# Binding an Hpt Domain: Notes on a Helical Minibinder

The most distinctive residue of this site is a histidine. In Hpt domains a conserved histidine carries the phosphoryl group in signaling relays, and here it sits on a helical face that a binder can cover. The target is an Hpt domain-containing protein from a Chloroflexota bacterium, and the binder is a 94-residue helical minibinder. Every structure and every binding effect below was computed; none was measured.

Target sequence: MPLDHSALEKYREFMGEDADAFIADLVQTFLTSAPKALEEMKTLLASEKRAEFVRAAHTLKSNSATVGANELRQLCEMMERQGNTVDAAALGTLLAQAVQEYQQAQNDLKALLGK

Starting binder sequence: MSERELSREELREKIKEAIEVLLELIREQRGLSDVVEEYREVVEELSESDPATWFSLLLNVLAFANGEGVHIDKEVYERIRELYRAVKREERRR

Modelled complex:
Amino acid sequence: MPLDHSALEKYREFMGEDADAFIADLVQTFLTSAPKALEEMKTLLASEKRAEFVRAAHTLKSNSATVGANELRQLCEMMERQGNTVDAAALGTLLAQAVQEYQQAQNDLKALLGK
Amino acid sequence: MSERELSREELREKIKEAIEVLLELIREQRGLSDVVEEYREVVEELSESDPATWFSLLLNVLAFANGEGVHIDKEVYERIRELYRAVKREERRR
Repeated sequence: MPLDHSALEKYREFMGEDADAFIADLVQTFLTSAPKALEEMKTLLASEKRAEFVRAAHTLKSNSATVGANELRQLCEMMERQGNTVDAAALGTLLAQAVQEYQQAQNDLKALLGK
Repeated sequence: MSERELSREELREKIKEAIEVLLELIREQRGLSDVVEEYREVVEELSESDPATWFSLLLNVLAFANGEGVHIDKEVYERIRELYRAVKREERRR
């Protein structure tokens, strides 16, 4: 899935000539933090810490939206909404899908950074 | 008048102020008090980290606010842009 560039175009409006460098920094921040968040969510699910899992999903949803990673955002929204109600196996399936979508987003975001 | 170069301490304080502005906007427009307090704990833990580390936290809070649909005024964005330039100048001097 291609990125949703509308999320990043807001920053072009406000950052002027600094926009490309600023967007690169936002993307790099996301690429650094998102895999850590996904690994933490695995730990939280295994420990049945559902409230913390839902908070982590909420945060990753928002950060995914900011860089235009819309498929990952949608999976995070599902995990946020269902994280206190569905069984661990169902939530684990959603989390595995989110890991796959992160890998796709990573590839797209690296291409955006000028590869 | 040309803009004076900020010390590392001054830059950290200005970045911290920008973070607090964003956290207050999040609280006012969306509540989310538990998330806001988690960010405040991170701010307290950063202490004398370098300005780039502080700016990375600012970017995380900005990303969160935008993802939540928080309205952020142009003046706040201009302030963030000035801080970005100051951080980049400081990085070049290393």

The histidine is target His58. Near it lie target Arg55, Thr59, Ser62, Asn63 and Thr66. A greasy strip runs alongside, made of target Tyr11, Phe14, Met15, Phe22 and Leu26, and it is edged with acid: target Glu17, Asp18 and Asp25. The binder covers this surface with its helices 2, 3 and 4. Each variant below was compared with the working design, meaning the best binder up to that point.

## Leu59Gln + Phe64Tyr + Gly67Pro + Glu68Ile

All four swaps fell on binder helix 3. Leu59 lay against target Phe22 and Leu26, and Phe64 against target His58. Gly67 and Glu68 made only marginal contact, Gly67 near target Ser62, Ala65 and Thr66, and Glu68 near His58 and Ser62.

Modeling suggested that, upon these four swaps, the binder roughly retained its affinity for the target. The working design was left unchanged. Gln59 still touched Phe22 and Leu26, while the new residues at 64, 67 and 68 had no lasting contact. Elsewhere, binder Glu38 gained a hydrogen bond to His58 and binder Leu62 reached Tyr11, which may have offset what was lost.

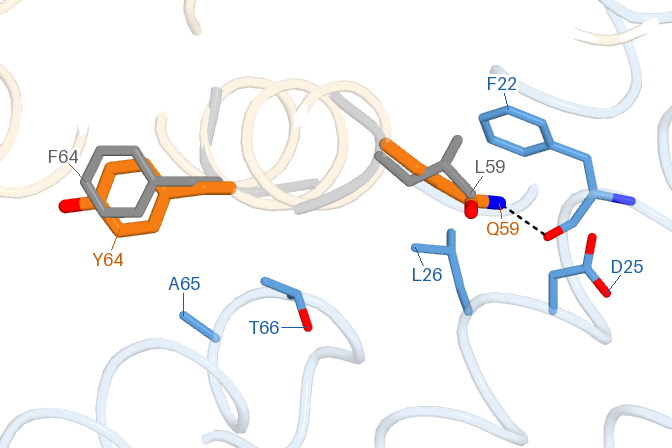
Leu59Gln and Phe64Tyr near target Phe22, Asp25, Leu26, Ala65 and Thr66, with the old side chains in gray, the new ones in orange and the target's residues in blue. The close-ups each come from a single predicted structure, whose polar contacts are dashed; the description keeps to bonds found in a majority of the models.

## Tyr77Trp + Arg81Val

Both positions are on binder helix 4. Tyr77 rested on target Tyr11 and Phe14, and Arg81 lay along target Met15.

Tyr77Trp + Arg81Val was worth a look, because it was predicted to leave binding to the target about where it was. Neither swap was kept. Trp77 held the same two aromatic residues and Val81 still met Met15, as might be expected when one aromatic replaces another and a nonpolar side chain faces methionine. Binder Arg85 lost its contacts with target Glu17 and Asp18, and Lys74 lost Phe14. Binder Gly67 gained a backbone hydrogen bond to Thr66, and Glu68 gained contact with Ser62.

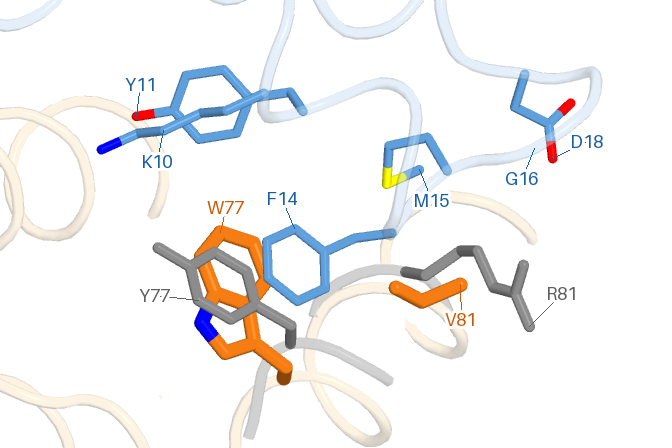
Tyr77Trp and Arg81Val beside target Lys10, Tyr11, Phe14, Met15, Gly16 and Asp18.

## Val35Ile + Ala63Val

Val35, on binder helix 2, had no lasting contact with the target. Ala63, on helix 3, touched target Thr66 and made a backbone hydrogen bond to it.

Introduced into the working design, Val35Ile + Ala63Val produced a predicted gain in binding to the target, and both swaps were carried forward. Ile35 now reached His58. Val63 kept its backbone hydrogen bond and touched Asn63 as well as Thr66. Binder Asp34 also formed a salt bridge with Arg55, and Leu59 met Thr29. The extra nonpolar bulk probably helped, though the pair was never split to show which swap mattered more.

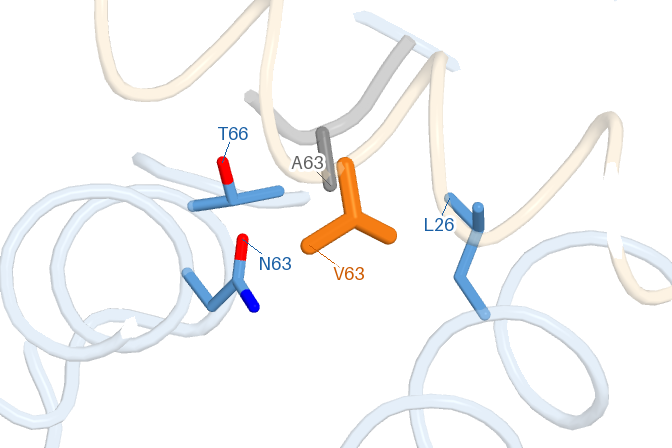
Ala63Val near target Leu26, Asn63 and Thr66.

## Glu68Asn

In this working design, binder Glu68 on helix 3 hydrogen-bonded to target His58 and Ser62 and lay against both.

Glu68Asn in the binder, when compared with the working design, produced much looser predicted binding, so Glu68 stayed. Asn68 kept a hydrogen bond to Ser62 but lost His58. The contacts of binder Asp34 with Arg55 and of binder Asn60 with Thr29 also disappeared, while Asn66 gained a hydrogen bond to Tyr11. Asparagine is polar but uncharged, so the missing negative charge is a likely part of the cost.

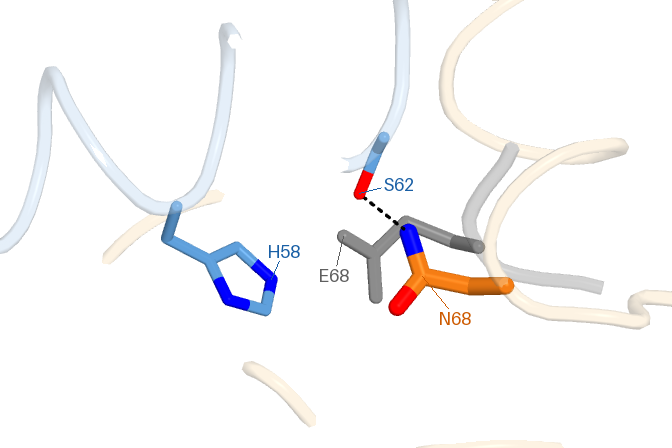
Glu68Asn beside target His58 and Ser62.

## Glu68Lys

The same binder residue was swapped again, this time reversing its charge. Glu68 still held His58 and Ser62 before the change.

The Glu68Lys variant was thought to leave this binder far less able to bind the target, and it was dropped. The model did not settle on a reliable placement, so the new contacts cannot be read. A positive charge cannot replace the acid's interactions, which fits the large predicted loss.

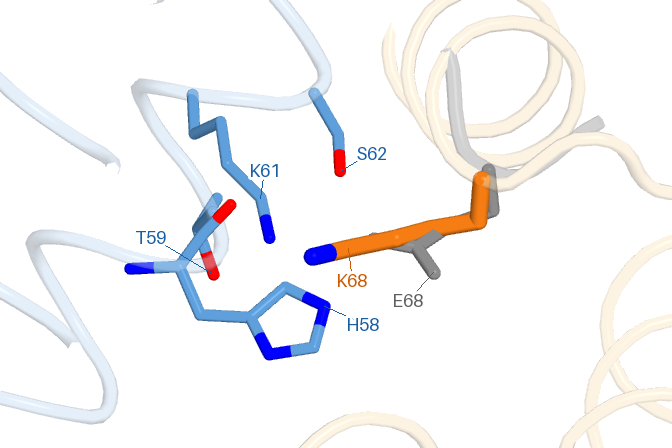
Glu68Lys, laid onto the earlier design's pose, near target His58, Thr59, Lys61 and Ser62.

## Glu38Tyr + Glu68His + Ile80Trp + Arg81Tyr

This variant spanned three binder helices. Glu38 on helix 2 formed a salt bridge with target Arg55, and Glu68 on helix 3 held His58 and Ser62. On helix 4, Ile80 met Phe22 and Arg81 met Met15.

Scored Glu38Tyr + Glu68His + Ile80Trp + Arg81Tyr. Predicted verdict: a large loss. The working design stood. With no trustworthy pose, the contacts cannot explain the result. Two acids were removed from the region near Arg55 and His58, which may have contributed, but four simultaneous swaps cannot be told apart.

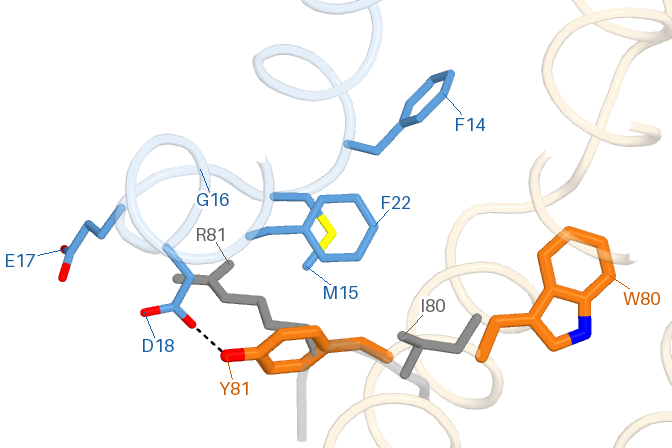
Ile80Trp and Arg81Tyr near target Phe14, Met15, Gly16, Glu17, Asp18 and Phe22.

## Glu68Phe

Here binder Glu68, with its hydrogen bonds to target His58 and Ser62, gave way to a large aromatic side chain.

Modeling suggested that, upon Glu68Phe, the binder lost much of its affinity for the target, and Glu68 was retained. Again no dependable pose emerged. Phenylalanine offers bulk and an aromatic ring, but neither charge nor a side-chain hydrogen bond, and this probably left the polar partners unsatisfied.

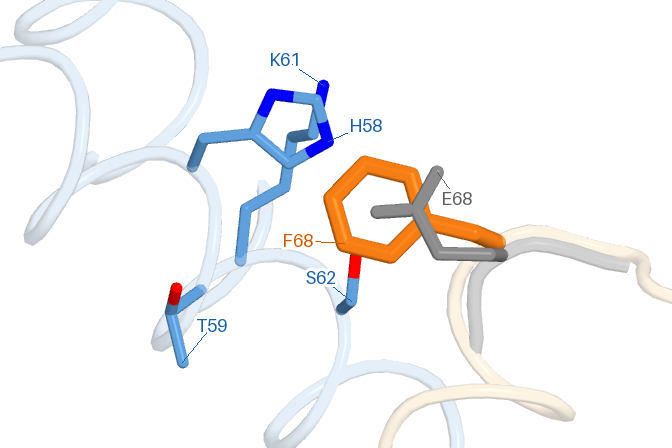
Glu68Phe, laid onto the earlier design's pose, near target His58, Thr59, Lys61 and Ser62.

## Phe64Tyr + Tyr84Gln

Binder Phe64 on helix 3 lay against target His58, Thr59 and Ser62. Binder Tyr84 on helix 4 touched Ala21 and Phe22, and its side chain hydrogen-bonded to Asp25 and to the backbone of Ala21.

Phe64Tyr + Tyr84Gln was worth a look, because it was predicted to impair binding to the target. Neither swap was adopted. Tyr64 kept its neighbors and added a backbone hydrogen bond to Asn63. Gln84 kept Phe22 and Asp25 but lost Ala21. Elsewhere, binder Ile35 lost His58 and Asn66 gained a hydrogen bond to Tyr11. The loss of an aromatic ring at 84 is one plausible cause, though the two swaps were not separated.

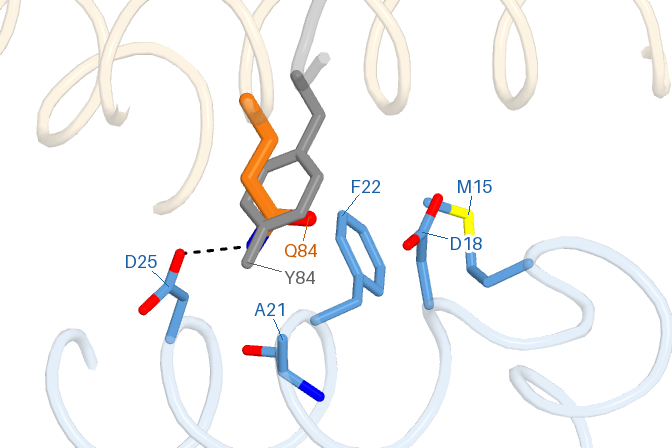
Tyr84Gln near target Met15, Asp18, Ala21, Phe22 and Asp25.

## Asn60Pro + Val63Ile + Glu68Ile + Ile80Val

Three of these swaps were on binder helix 3. Asn60 touched target Thr29, Val63 touched Asn63 and Thr66 with a backbone hydrogen bond to Thr66, and Glu68 held His58 and Ser62. On helix 4, Ile80 met Phe22.

Introduced into the working design, these four swaps produced a large predicted loss in binding to the target, and none was kept. The pose was too uncertain to interpret. Glu68Ile is one suspect, since it removes the charge. The same swap had come at no clear net cost in the starting design, where Glu68 barely met the target.

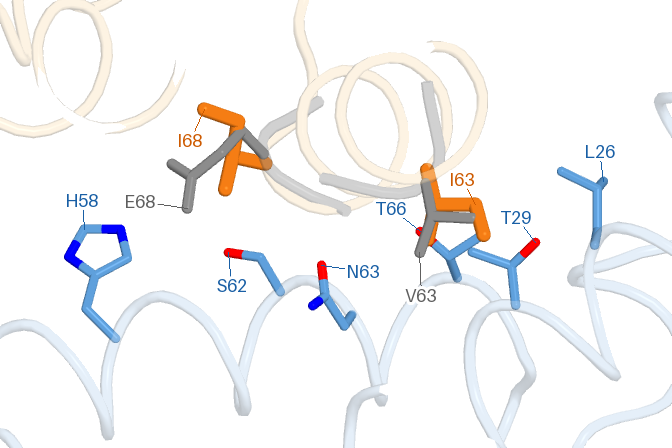
Val63Ile and Glu68Ile, laid onto the earlier design's pose, near target Leu26, Thr29, His58, Ser62, Asn63 and Thr66.

## Tyr84His

Position 84 on binder helix 4 was now tested alone. Tyr84 touched target Ala21 and Phe22 and hydrogen-bonded to Asp25 and to the backbone of Ala21.

Tyr84His in the binder, when compared with the working design, produced tighter predicted binding, and His84 was carried forward. It kept Ala21, Phe22 and the hydrogen bond to Asp25, giving up only the one to the Ala21 backbone. Binder Val63 gained Leu26, while Leu59 lost it and Asn66 lost a hydrogen bond to Lys10. Histidine is a smaller aromatic that can carry positive charge, which may suit a spot beside both Phe22 and Asp25.

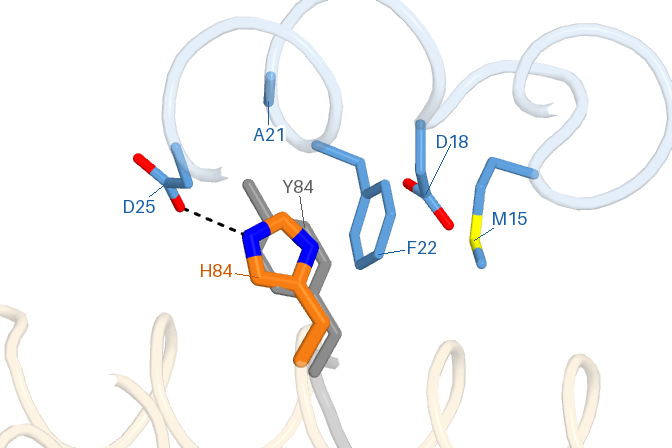
Tyr84His near target Met15, Asp18, Ala21, Phe22 and Asp25.

## Leu59Ile + Gly67Tyr + Lys74Leu + Lys88Arg

On binder helix 3, Leu59 met target Phe22, Asp25 and Thr29, and Gly67 made a backbone hydrogen bond to Thr66. On helix 4, Lys74 had no steady partner and Lys88 formed a salt bridge with Asp25.

The four-swap variant was thought to leave this binder far less able to bind the target, and the working design was unchanged. No reliable pose was available. Tyrosine is far larger than glycine and may have crowded the interface at 67, but nothing here isolates that swap.

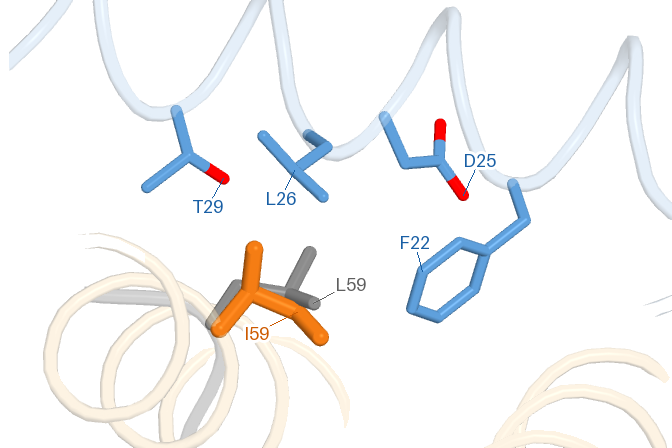
Leu59Ile, laid onto the earlier design's pose, near target Phe22, Asp25, Leu26 and Thr29.

## Glu68Asp

Binder Glu68 was swapped for the shorter acid. As before, it hydrogen-bonded to target His58 and Ser62 and lay against both.

Scored Glu68Asp. Predicted verdict: gain. Asp68 joined the working design. It kept both hydrogen bonds and its contact with Ser62, though it lay less closely against His58. Binder Phe64 now met His58, and Asn66 regained a hydrogen bond to Lys10. Keeping the negative charge on a smaller side chain seems to suit this spot.

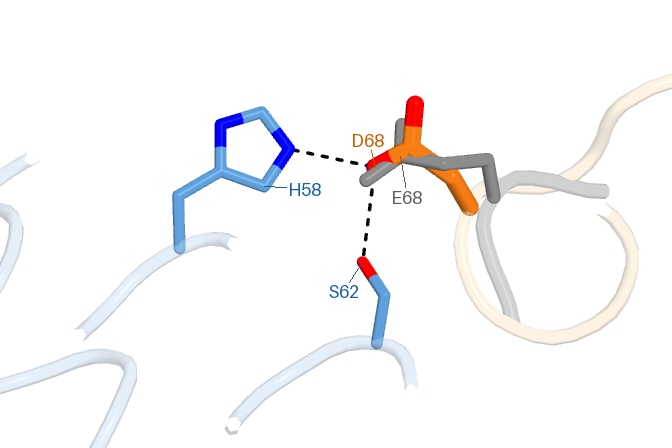
Glu68Asp beside target His58 and Ser62.

## Ile35Ser + Tyr77Ile

Binder Ile35 on helix 2 lay against target Arg55 and His58. Binder Tyr77 on helix 4 covered Tyr11 and Phe14.

Modeling suggested that, upon Ile35Ser + Tyr77Ile, the binder lost much of its affinity for the target. Both original residues stayed. Ser35 only grazed Arg55, Ile77 kept Phe14 but not Tyr11, and binder Leu32 lost His58. A new salt bridge from binder Arg81 to Asp18 did not make up for this. Serine is small and polar, so lost nonpolar contact at 35 is a reasonable, though unisolated, explanation.

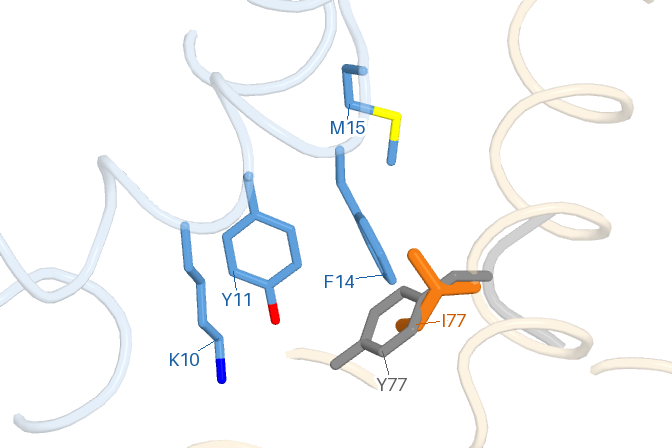
Tyr77Ile near target Lys10, Tyr11, Phe14 and Met15.

## Arg85Gly

Binder Arg85, on helix 4, formed salt bridges with target Glu17 and Asp18 and lay against Asp18.

Arg85Gly was worth a look, because it was predicted to impair binding to the target. Arg85 was kept. Gly85 had no lasting contact. This was a single swap, so the loss can be assigned to position 85, most likely because a positive charge facing two acids was removed.

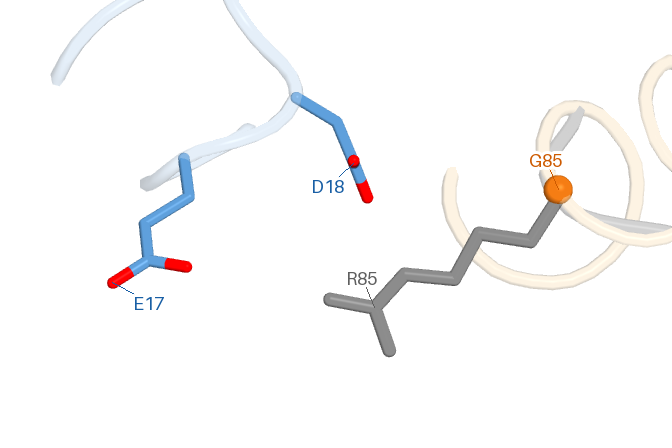
Arg85Gly near target Glu17 and Asp18.

## Ile35Val + Tyr39Arg + Leu59Met + Arg85Tyr

On binder helix 2, Ile35 met target Arg55 and His58, while Tyr39 barely reached Thr59. Leu59 on helix 3 met Phe22, Asp25 and Thr29, and Arg85 on helix 4 paired with Glu17 and Asp18.

Introduced into the working design, this set produced a large predicted loss in binding to the target and was set aside. Val35 had no steady contact and Arg39 made as little as Tyr39 had. Met59 traded Phe22 for Leu26, and Tyr85 kept Asp18 through a hydrogen bond. Binder Val63 gained Thr29 and Lys74 gained Phe14. The lost charge at 85 probably contributed, but its share is unknown.

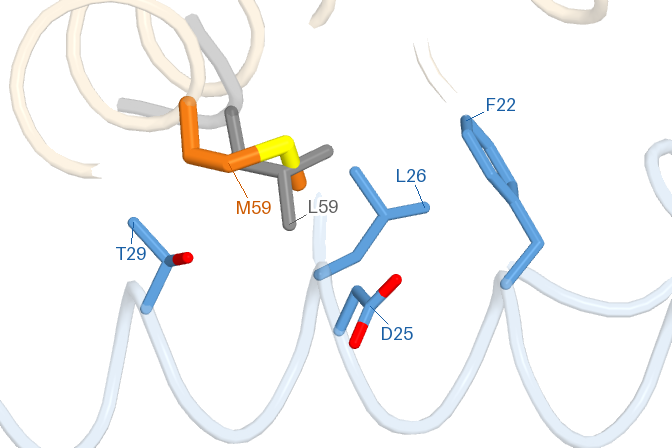
Leu59Met near target Phe22, Asp25, Leu26 and Thr29.

## Asp34Leu + Tyr77Met + Lys88Arg + Glu91Arg

Binder Asp34 on helix 2 formed a salt bridge with target Arg55. On helix 4, Tyr77 covered Tyr11 and Phe14, Lys88 paired with Asp25, and Glu91 had no steady contact.

Asp34Leu + Tyr77Met + Lys88Arg + Glu91Arg in the binder, when compared with the working design, produced tighter predicted binding, and all four swaps were carried forward. Leu34 still lay on Arg55, without the salt bridge. Met77 kept both aromatic residues. Arg88 switched its salt bridge to Asp18 and touched Ala21, Arg91 stayed free, and binder Arg85 lost Glu17. Met77 offers nonpolar contact to the aromatic pair, which may have helped, but the gain belongs to the set.

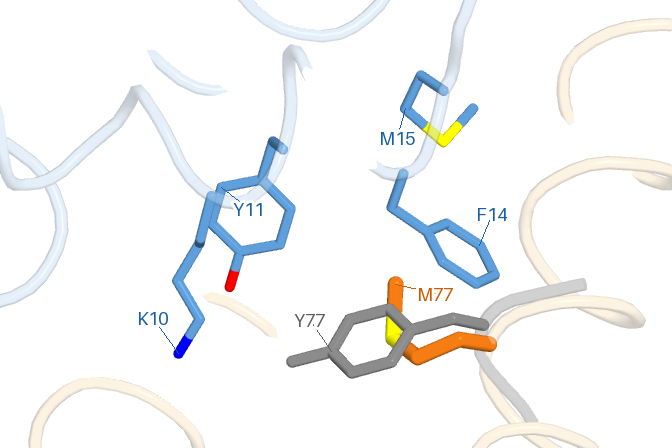
Tyr77Met near target Lys10, Tyr11, Phe14 and Met15.

## Asn66Asp

Binder Asn66, on helix 3, hydrogen-bonded to target Lys10, Tyr11 and Thr66 and lay against Thr66.

The Asn66Asp variant was thought to leave this binder about as able to bind the target, so Asn66 remained. Asp66 formed a salt bridge with Lys10, kept the hydrogen bond to Tyr11 and touched Tyr11 and Thr66, but lost its hydrogen bond to Thr66. The added charge pairing and the lost hydrogen bond may roughly cancel.

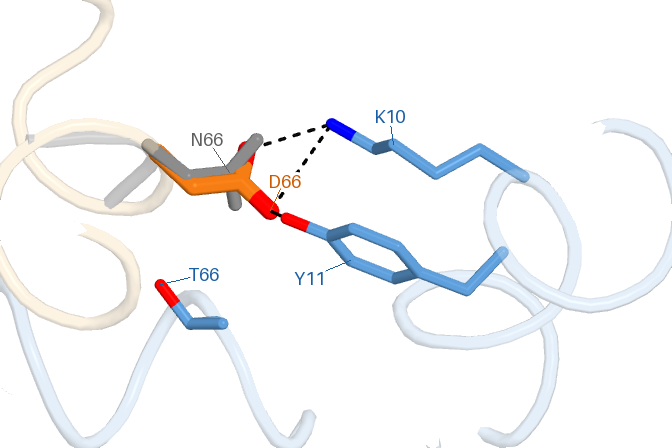
Asn66Asp near target Lys10, Tyr11 and Thr66.

## The best design

The best design was the one that entered the Asn66Asp comparison. It carried Asp34Leu, Val35Ile, Ala63Val, Glu68Asp, Tyr77Met, Tyr84His, Lys88Arg and Glu91Arg, and it was predicted to bind far better than the starting design.

Best binder sequence: MSERELSREELREKIKEAIEVLLELIREQRGLSLIVEEYREVVEELSESDPATWFSLLLNVLVFANGDGVHIDKEVMERIRELHRAVRRERRRR

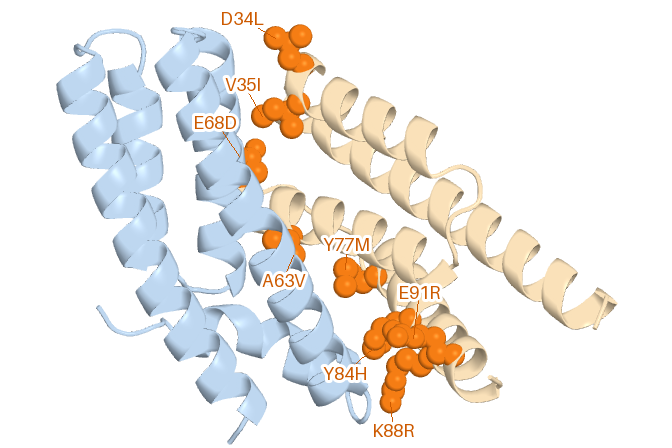
The whole complex, with the target in pale blue, the binder in pale orange and the side chains that differ from the starting design shown as orange spheres.

## What this target wants from a binder

The predictions favor a short acid at binder position 68, facing target His58 and Ser62. This is the best-supported lesson: aspartate beat glutamate, while asparagine, lysine and phenylalanine, each tested alone, cost a great deal. Position 84 favors a compact aromatic that can also hydrogen-bond, since histidine beat tyrosine beside Phe22 and Asp25. Position 85 favors arginine, facing Asp18 and its acidic neighbor Glu17; removing the side chain was costly.

Other lessons are softer because the swaps came in groups. Isoleucine at 35 and valine at 63 arrived together with a gain, and both variants that later shrank residue 35 fared much worse. Position 77 accepted tyrosine, tryptophan or methionine against Tyr11 and Phe14, while isoleucine appeared only in a losing pair. Leucine at 59 remains the sensible choice near Phe22, although glutamine passed without clear cost early on. Glutamate at 38 pairs with Arg55, and arginine at 88 pairs with Asp18, but neither was tested alone. At 66, asparagine and aspartate looked interchangeable.

What the predictions advise against is losing the acid at 68 once it engages His58, removing the positive charge at 85, or trading away the nonpolar contact at 35.